Refining a minibinder against a DUF1311 domain protein

An arginine, with a second arginine next to it in sequence, puts a patch of positive charge at one end of a largely helical site on a DUF1311 domain-containing protein from Rhodobacterales. This protein is the target, and the binder is a 63-residue miniprotein with three helices. All structures and effects on binding described here come from computation, not from measurement.

Target sequence: MWGYRQMLAGMAVFSGFLVANTVPALAQMSPVEHAVSYLDACLETTDYAADQRDEAERSSSRYIAMSVLTSRLDTECLSTPLGYCEEGGQADPECLSAVMTEINDRAAKILSRLPEEIQGTGFAPRSYKRRLESARQGPDRTDNCEVPDAYSENYCEALESAMHLHSVRVLNRMVQSNSSENGDN

Starting binder sequence: MSSIDDDEDLEAIVIEFVAEELENILFDLEGDDDNRELVRRIREVLPDLKNKSFKEILELFGL

A model of the two together, with the target as the first chain:
Amino acid sequence: MWGYRQMLAGMAVFSGFLVANTVPALAQMSPVEHAVSYLDACLETTDYAADQRDEAERSSSRYIAMSVLTSRLDTECLSTPLGYCEEGGQADPECLSAVMTEINDRAAKILSRLPEEIQGTGFAPRSYKRRLESARQGPDRTDNCEVPDAYSENYCEALESAMHLHSVRVLNRMVQSNSSENGDN
Amino acid sequence: MSSIDDDEDLEAIVIEFVAEELENILFDLEGDDDNRELVRRIREVLPDLKNKSFKEILELFGL
Repeated sequence: MWGYRQMLAGMAVFSGFLVANTVPALAQMSPVEHAVSYLDACLETTDYAADQRDEAERSSSRYIAMSVLTSRLDTECLSTPLGYCEEGGQADPECLSAVMTEINDRAAKILSRLPEEIQGTGFAPRSYKRRLESARQGPDRTDNCEVPDAYSENYCEALESAMHLHSVRVLNRMVQSNSSENGDN
Repeated sequence: MSSIDDDEDLEAIVIEFVAEELENILFDLEGDDDNRELVRRIREVLPDLKNKSFKEILELFGL
């Protein structure tokens, strides 16, 4: 439910920026607090949706389709709160930096709990091992920084952190799916 | 979920995430003779990914 057109550039109005500044400090949330709150709620919903689909067959085509779909879901969850920093056409670099820090902290927490390997047949164990090695290198996607205008470089850095968290979340889903398949709860 | 689906900027962000995922899959499937056709499809789509819609990408993989 909730938002409709407010997540896009040029949209606005309903929660983070319209009249939040007139609310007494006891009830007021900053744009960063709103972004983090949205991130929490959205990622939990995405995790539930991914769990409902983790019974996908092991065929390579279905695995790829599921991977593409979960990338879409995470993208919506991770990009929307960055928009809270840019509503009204102006980027707030401190807001983007704070949200990026939160994203990186979440990625680090998940990564620290991931097993070194998973069991299974097919390419999933090799895929997991290689992706884990790549994820341990942290965010590093310089190609994302070709957007030319005002708020672009801070946004590119935040997107690289979002992609990193997504990659770590994919690893975590592979662990969860593997546990369910093997019956080891 | 929201009205983001009207924004070309969101679509570009989705493509970036999808490109990352496809690159990971490509690396894992290379050298696996059982998946040579799938590897070839991924290699063909990746350089031109920005020119494809999300729907077109799903259709390439049988969705």

The binder's first helix runs along the site, from the target's Thr75 and Met163 to the arginine pair, Arg130 and Arg131. Its other helices cover the target's stretch from Ser60 to Arg72. Each variant adds mutations to the current lead, the best design so far, and is compared with it. The starting binder is the first lead.

1. L10A/E21A shortens two side chains on the first helix. Binder Leu10 only grazes the target's Thr75 and Ser79, while Glu21 rests against target Ser67 and forms a salt bridge with Arg131. The pair is predicted to be a large loss for binding. No reliable complex emerges, and the lead stays. Losing the salt bridge is a plausible cause, although the two mutations cannot be separated here.

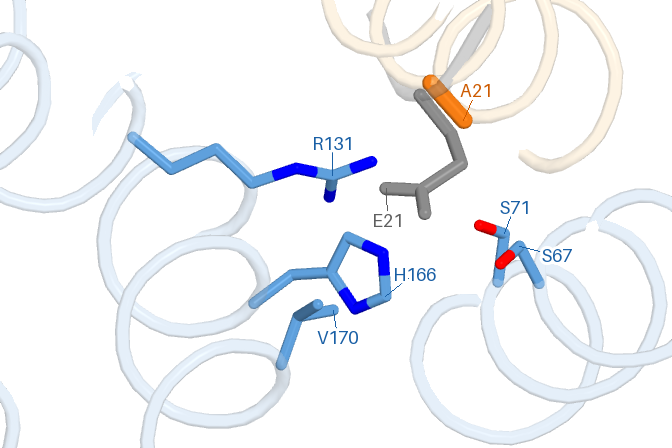
E21A is overlaid on the earlier design's pose near target Ser67 and Arg131, with the old side chain gray, the new one orange and target residues blue. The close-ups each come from a single predicted structure, whose polar contacts are dashed; the discussion ignores those that don't recur across predictions.

2. D6I/I13Q changes binder Asp6, which has no stable contact, and Ile13, which lies against the target's Thr75 and Leu159. With this variant, binding is expected to decrease relative to the current lead, so it is dropped. The model cannot place it with confidence. A polar amide may suit the greasy surface of Leu159 poorly, but D6I could also contribute.

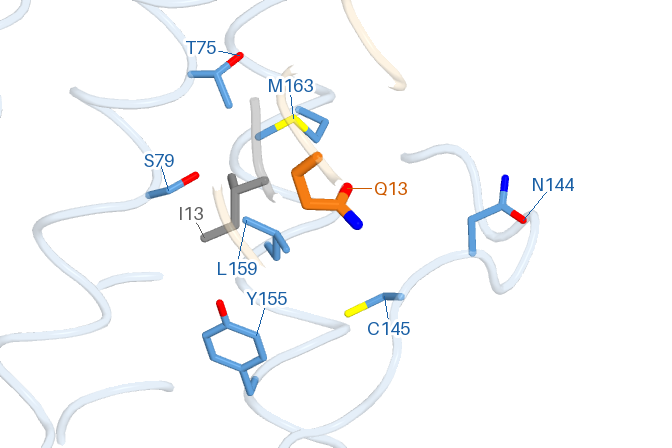
I13Q is shown with target Thr75, Tyr155 and Leu159.

3. F17Y/L58P alters two hydrophobic contacts. Binder Phe17 sits among the target's Thr75, Ala162, Met163 and His166, and Leu58, in the third helix, meets target Val68 and Leu69. Predicted affinity is greatly diminished, and the lead is unchanged. The variant has no dependable binding position. Tyrosine may bury a hydroxyl without a partner, and proline tends to break helices; either could be enough.

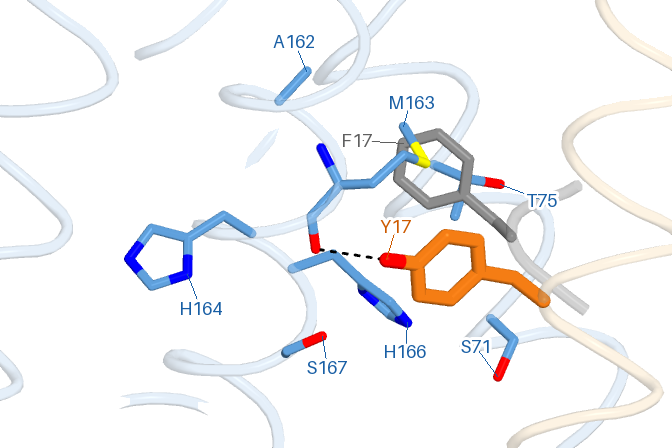
F17Y is shown among target Thr75, Ala162, Met163 and His166.

4. E16R/N24H changes binder Glu16, which touches target Met163, and Asn24, which hydrogen-bonds to target Arg130 and leans on Arg131. The pair is a predicted gain for binding and becomes the current lead. Arg16 keeps the Met163 contact, reaches target Glu146 and forms a salt bridge with Glu160, while His24 preserves the asparagine's contacts. Elsewhere, binder Asp9 picks up target Tyr151, and Asp28 picks up Phe123. Reversing the charge beside an acidic patch is the likeliest explanation, though E16R is not tested alone.

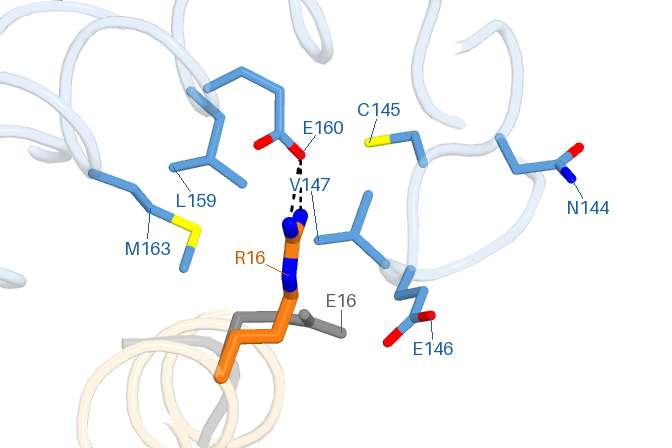
E16R is shown with target Glu146, Glu160 and Met163.

5. S2P/L10F changes binder Ser2, which makes no lasting contact, and Leu10, which in this lead touches target Glu76. Binding is expected to stay about level, and neither mutation is kept. Pro2 remains off the interface, Phe10 spans target Thr75 and Glu76, and binder Asn35 meets target Ser59. The ring evidently fits, but the added contact brings no clear benefit in this pairing.

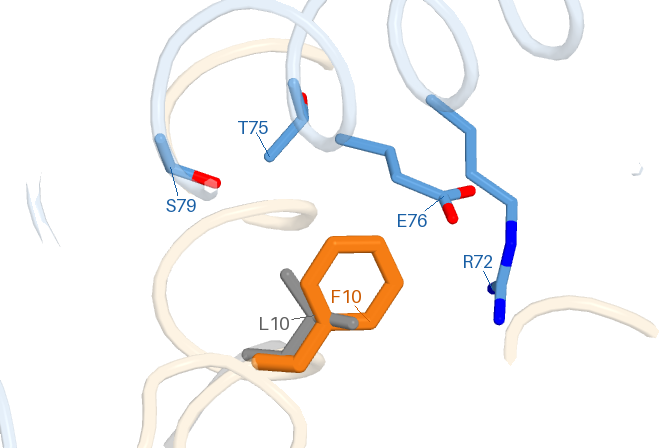
L10F is shown beside target Arg72, Thr75 and Glu76.

6. D28I replaces a binder aspartate that forms salt bridges with the target's Arg130 and Arg131, hydrogen-bonds to Ser127 and touches Phe123. Computed affinity falls far below that of the current lead, which stays. No trustworthy complex is found. This single mutation gives a clear lesson: isoleucine can neither balance the arginines' charge nor accept a hydrogen bond through its side chain, so the carboxylate probably anchors this end of the helix.

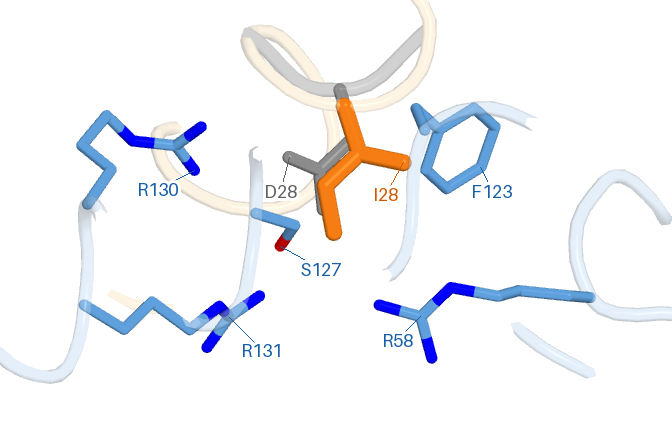
D28I is overlaid on the earlier design's pose near target Ser127, Arg130 and Arg131.

7. S3P/D5M changes Ser3 and Asp5 at the start of the binder's first helix, neither of which holds a steady contact. The pair is a predicted loss for binding and is set aside. Yet Pro3 reaches target Glu86 and Met5 reaches Ser79, while binder Ile4 touches Glu86 and makes a backbone hydrogen bond to target Tyr151. These new contacts do not explain the decline.

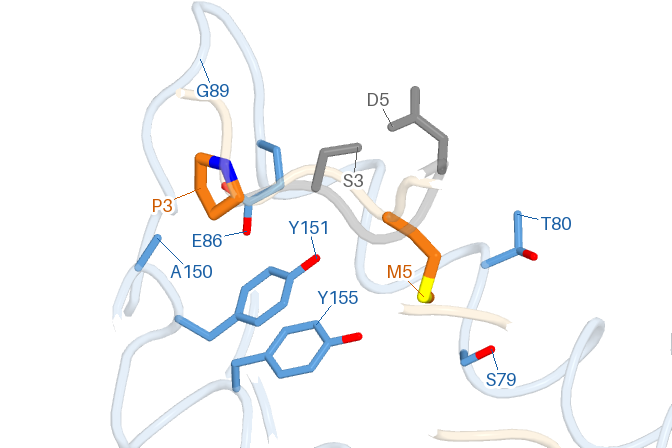
S3P and D5M are shown with target Ser79, Glu86 and Tyr151.

8. L10F/F27A again replaces binder Leu10, next to target Glu76, and also trims Phe27, which lies against target Arg130. Binding is expected to increase, and both mutations enter the current lead. Phe10 covers Thr75 and Glu76 as before, and Ala27 still touches Arg130. Since L10F made no clear difference alongside S2P, the smaller residue at 27 may be what helps, perhaps by leaving the arginine more room. The two mutations could also act together.

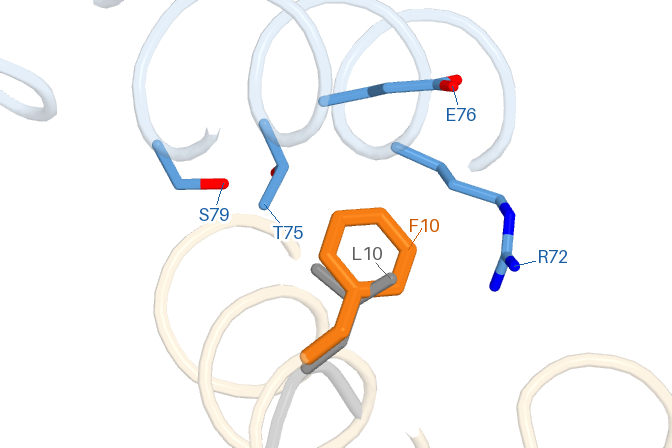
L10F is shown with target Thr75, Glu76 and Ser79.

9. E21R reverses the charge of binder Glu21, the salt-bridge partner of target Arg131. Predicted affinity drops sharply, and the lead is retained. The model finds no convincing way to seat this variant. Attraction to Arg131 presumably turns into repulsion. Together with the first variant, this suggests that position 21 needs an acid.

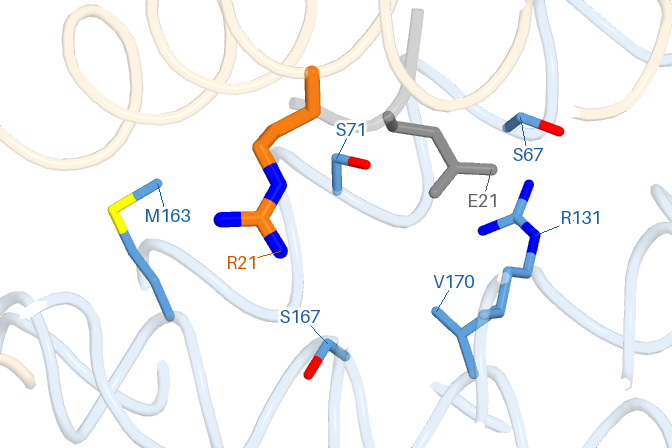
E21R is overlaid on the earlier design's pose near target Ser67, Arg131 and Val170.

10. F17L/K50Q changes binder Phe17, nestled among target Thr75, Ala162, Met163 and His166, and Lys50, a loop residue with no regular contact. The pair is a large predicted loss for binding and is discarded. Leu17 reaches only Met163 and His166, and the binder shifts. Despite new contacts from binder Glu21 and His24, Ile13 leaves target Tyr155, Leu22 leaves Val68, and Asp28 loses its bridge to Arg131. Leucine probably underfills the pocket. Both substitutions at 17 thus point to a preference for phenylalanine, though each comes with another mutation.

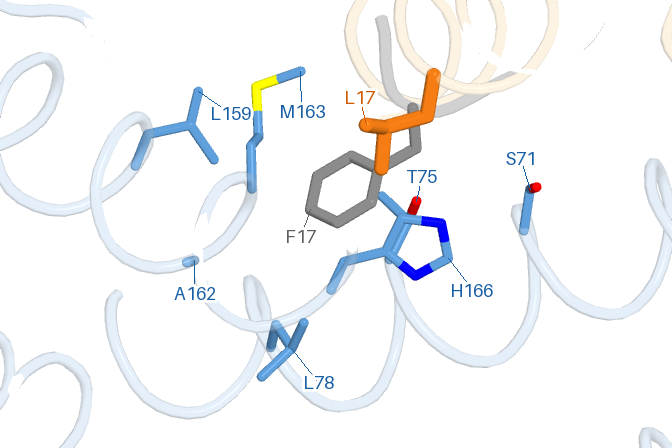
F17L is shown among target Thr75, Ala162, Met163 and His166.

11. E21L/D28N neutralizes two binder acids: Glu21, paired with target Arg131, and Asp28, which bridges both arginines, bonds to Arg126 and Ser127, and touches Phe123. Binding is expected to decrease steeply, so the lead stands. The binder adopts a different pose, with Leu21 against the target's Phe14, Tyr48 and Ala49, and Asn28 hydrogen-bonded to target Glu44. Without these charges, the arginine patch apparently no longer holds the helix in place.

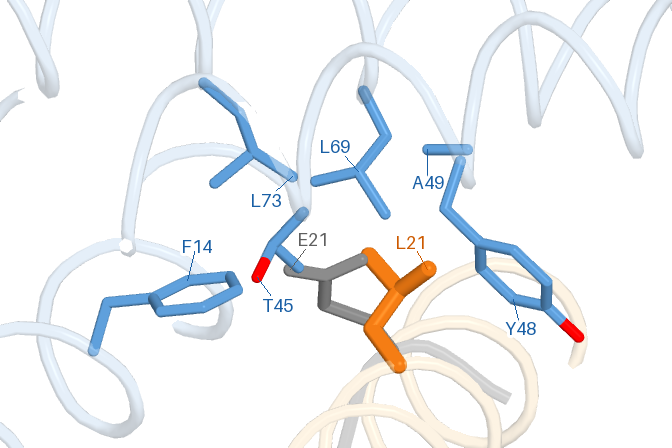
E21L is shown near target Phe14, Tyr48 and Ala49, with the old binder overlaid on the new pose.

12. M1F/D9L changes binder Met1, which just brushes target Ala150, and Asp9, which contacts target Pro148 and Tyr151. Modelled affinity is diminished, and the variant is not kept. Phe1 finds no steady partner, and Leu9 retains only Tyr151. Binder Phe10 gains target Arg72 and Glu21 gains Ser67, while Ile57 loses Val68. This edge of the site may prefer a polar residue at 9, but the contacts leave the cause uncertain.

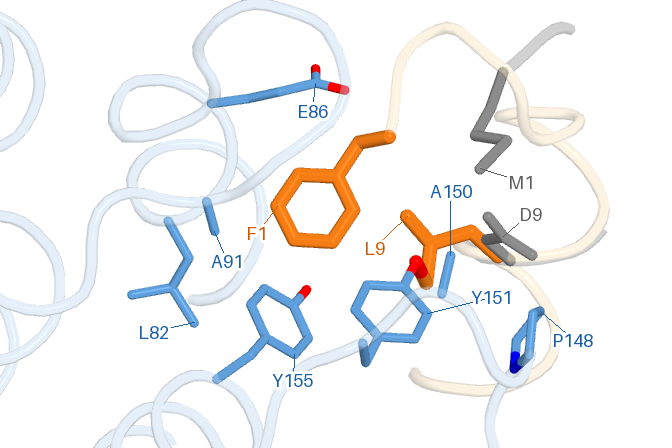
M1F and D9L are shown near target Pro148, Ala150 and Tyr151, with the old binder overlaid on the new pose.

13. I25L swaps binder Ile25, which rests on target Ile64, for its isomer. The mutation is a predicted gain for binding and joins the current lead. Leu25 keeps Ile64 and also reaches target Tyr63, although binder Ile57 loses touch with Val68. Leucine branches farther from the backbone and is more at home in a helix, which likely lets it cover this hydrophobic patch better.

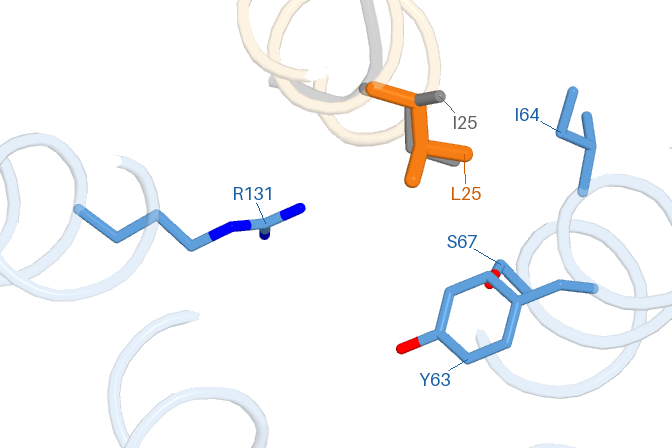
I25L is shown with target Tyr63 and Ile64.

14. S2P/D9E revisits binder Ser2, still free of the target, and Asp9, beside target Pro148 and Tyr151. Binding is expected to remain about the same, and the lead does not change. Pro2 makes no stable contact, while Glu9 keeps both neighbors and adds a hydrogen bond to Tyr151. Binder His24 gains a hydrogen bond to target Arg130, but Phe17 loses Leu159 and Asp28 loses its close fit against Ser127. These changes may simply cancel out.

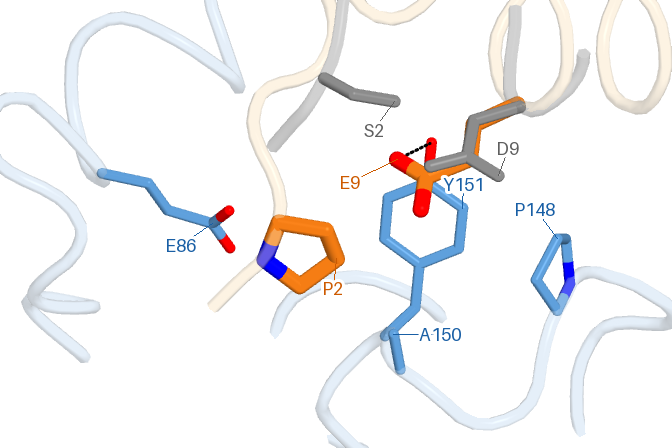
D9E and S2P are shown with target Pro148, Ala150 and Tyr151.

15. S3P/L29Y changes binder Ser3, which has no steady partner, and Leu29, which touches target Ser59 and Phe123. Predicted affinity is roughly retained, and the mutations are not carried forward. Pro3 stays clear of the target. Tyr29 contacts target Ile64 and Phe123 and hydrogen-bonds to the backbone of Arg58. Binder Asn35 gains a bond to target Ser59, while Leu38 loses Ser61. Position 29 seems to have room for a ring without clearly profiting from it.

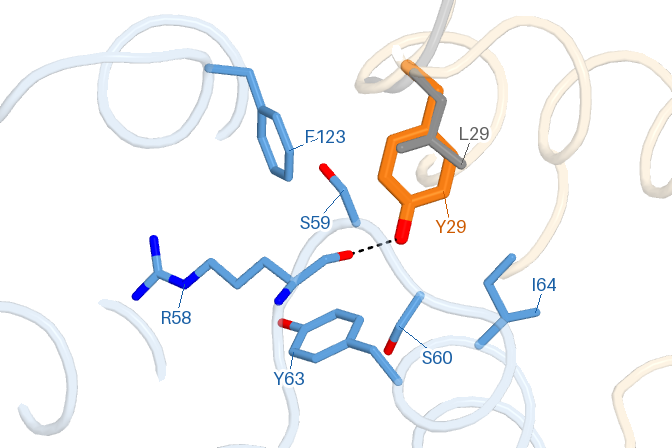
L29Y is shown with target Arg58, Ile64 and Phe123.

The best design overall is variant 13, which carries L10F/E16R/N24H/I25L/F27A. It is predicted to bind far better than the starting binder, and its interface is modelled with confidence.

Final binder sequence: MSSIDDDEDFEAIVIRFVAEELEHLLADLEGDDDNRELVRRIREVLPDLKNKSFKEILELFGL

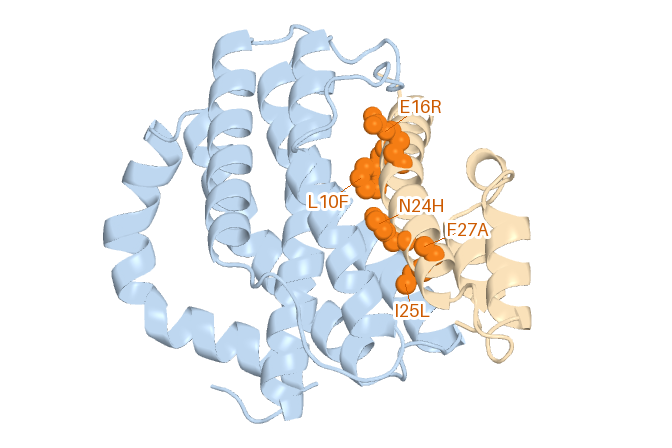
The whole final complex is shown with the target pale blue, the binder pale orange and the side chains that differ from the start as orange spheres.

The predictions favor a first helix with acids at 21 and 28, facing the target's Arg130 and Arg131. Between these acids, leucine at 25 suits target Tyr63 and Ile64. On evidence from paired mutations, they also favor phenylalanine at 17 in the pocket by target Met163 and His166, a hydrophobic residue at 13 against Leu159, and arginine at 16 opposite Glu160. Phe10, His24 and Ala27 belong to improving pairs, though their separate contributions are unresolved. Binder Leu38, Phe54, Leu58 and Phe61 complete the hydrophobic cover over target Ile64 to Leu69, a surface these variants hardly probe.

Above all, the predictions argue against removing or reversing the charges at 21 and 28. More tentatively, they disfavor a smaller or hydroxyl-bearing residue at 17, a polar one at 13, proline in the third helix, and extra hydrophobic residues near the binder's N-terminus.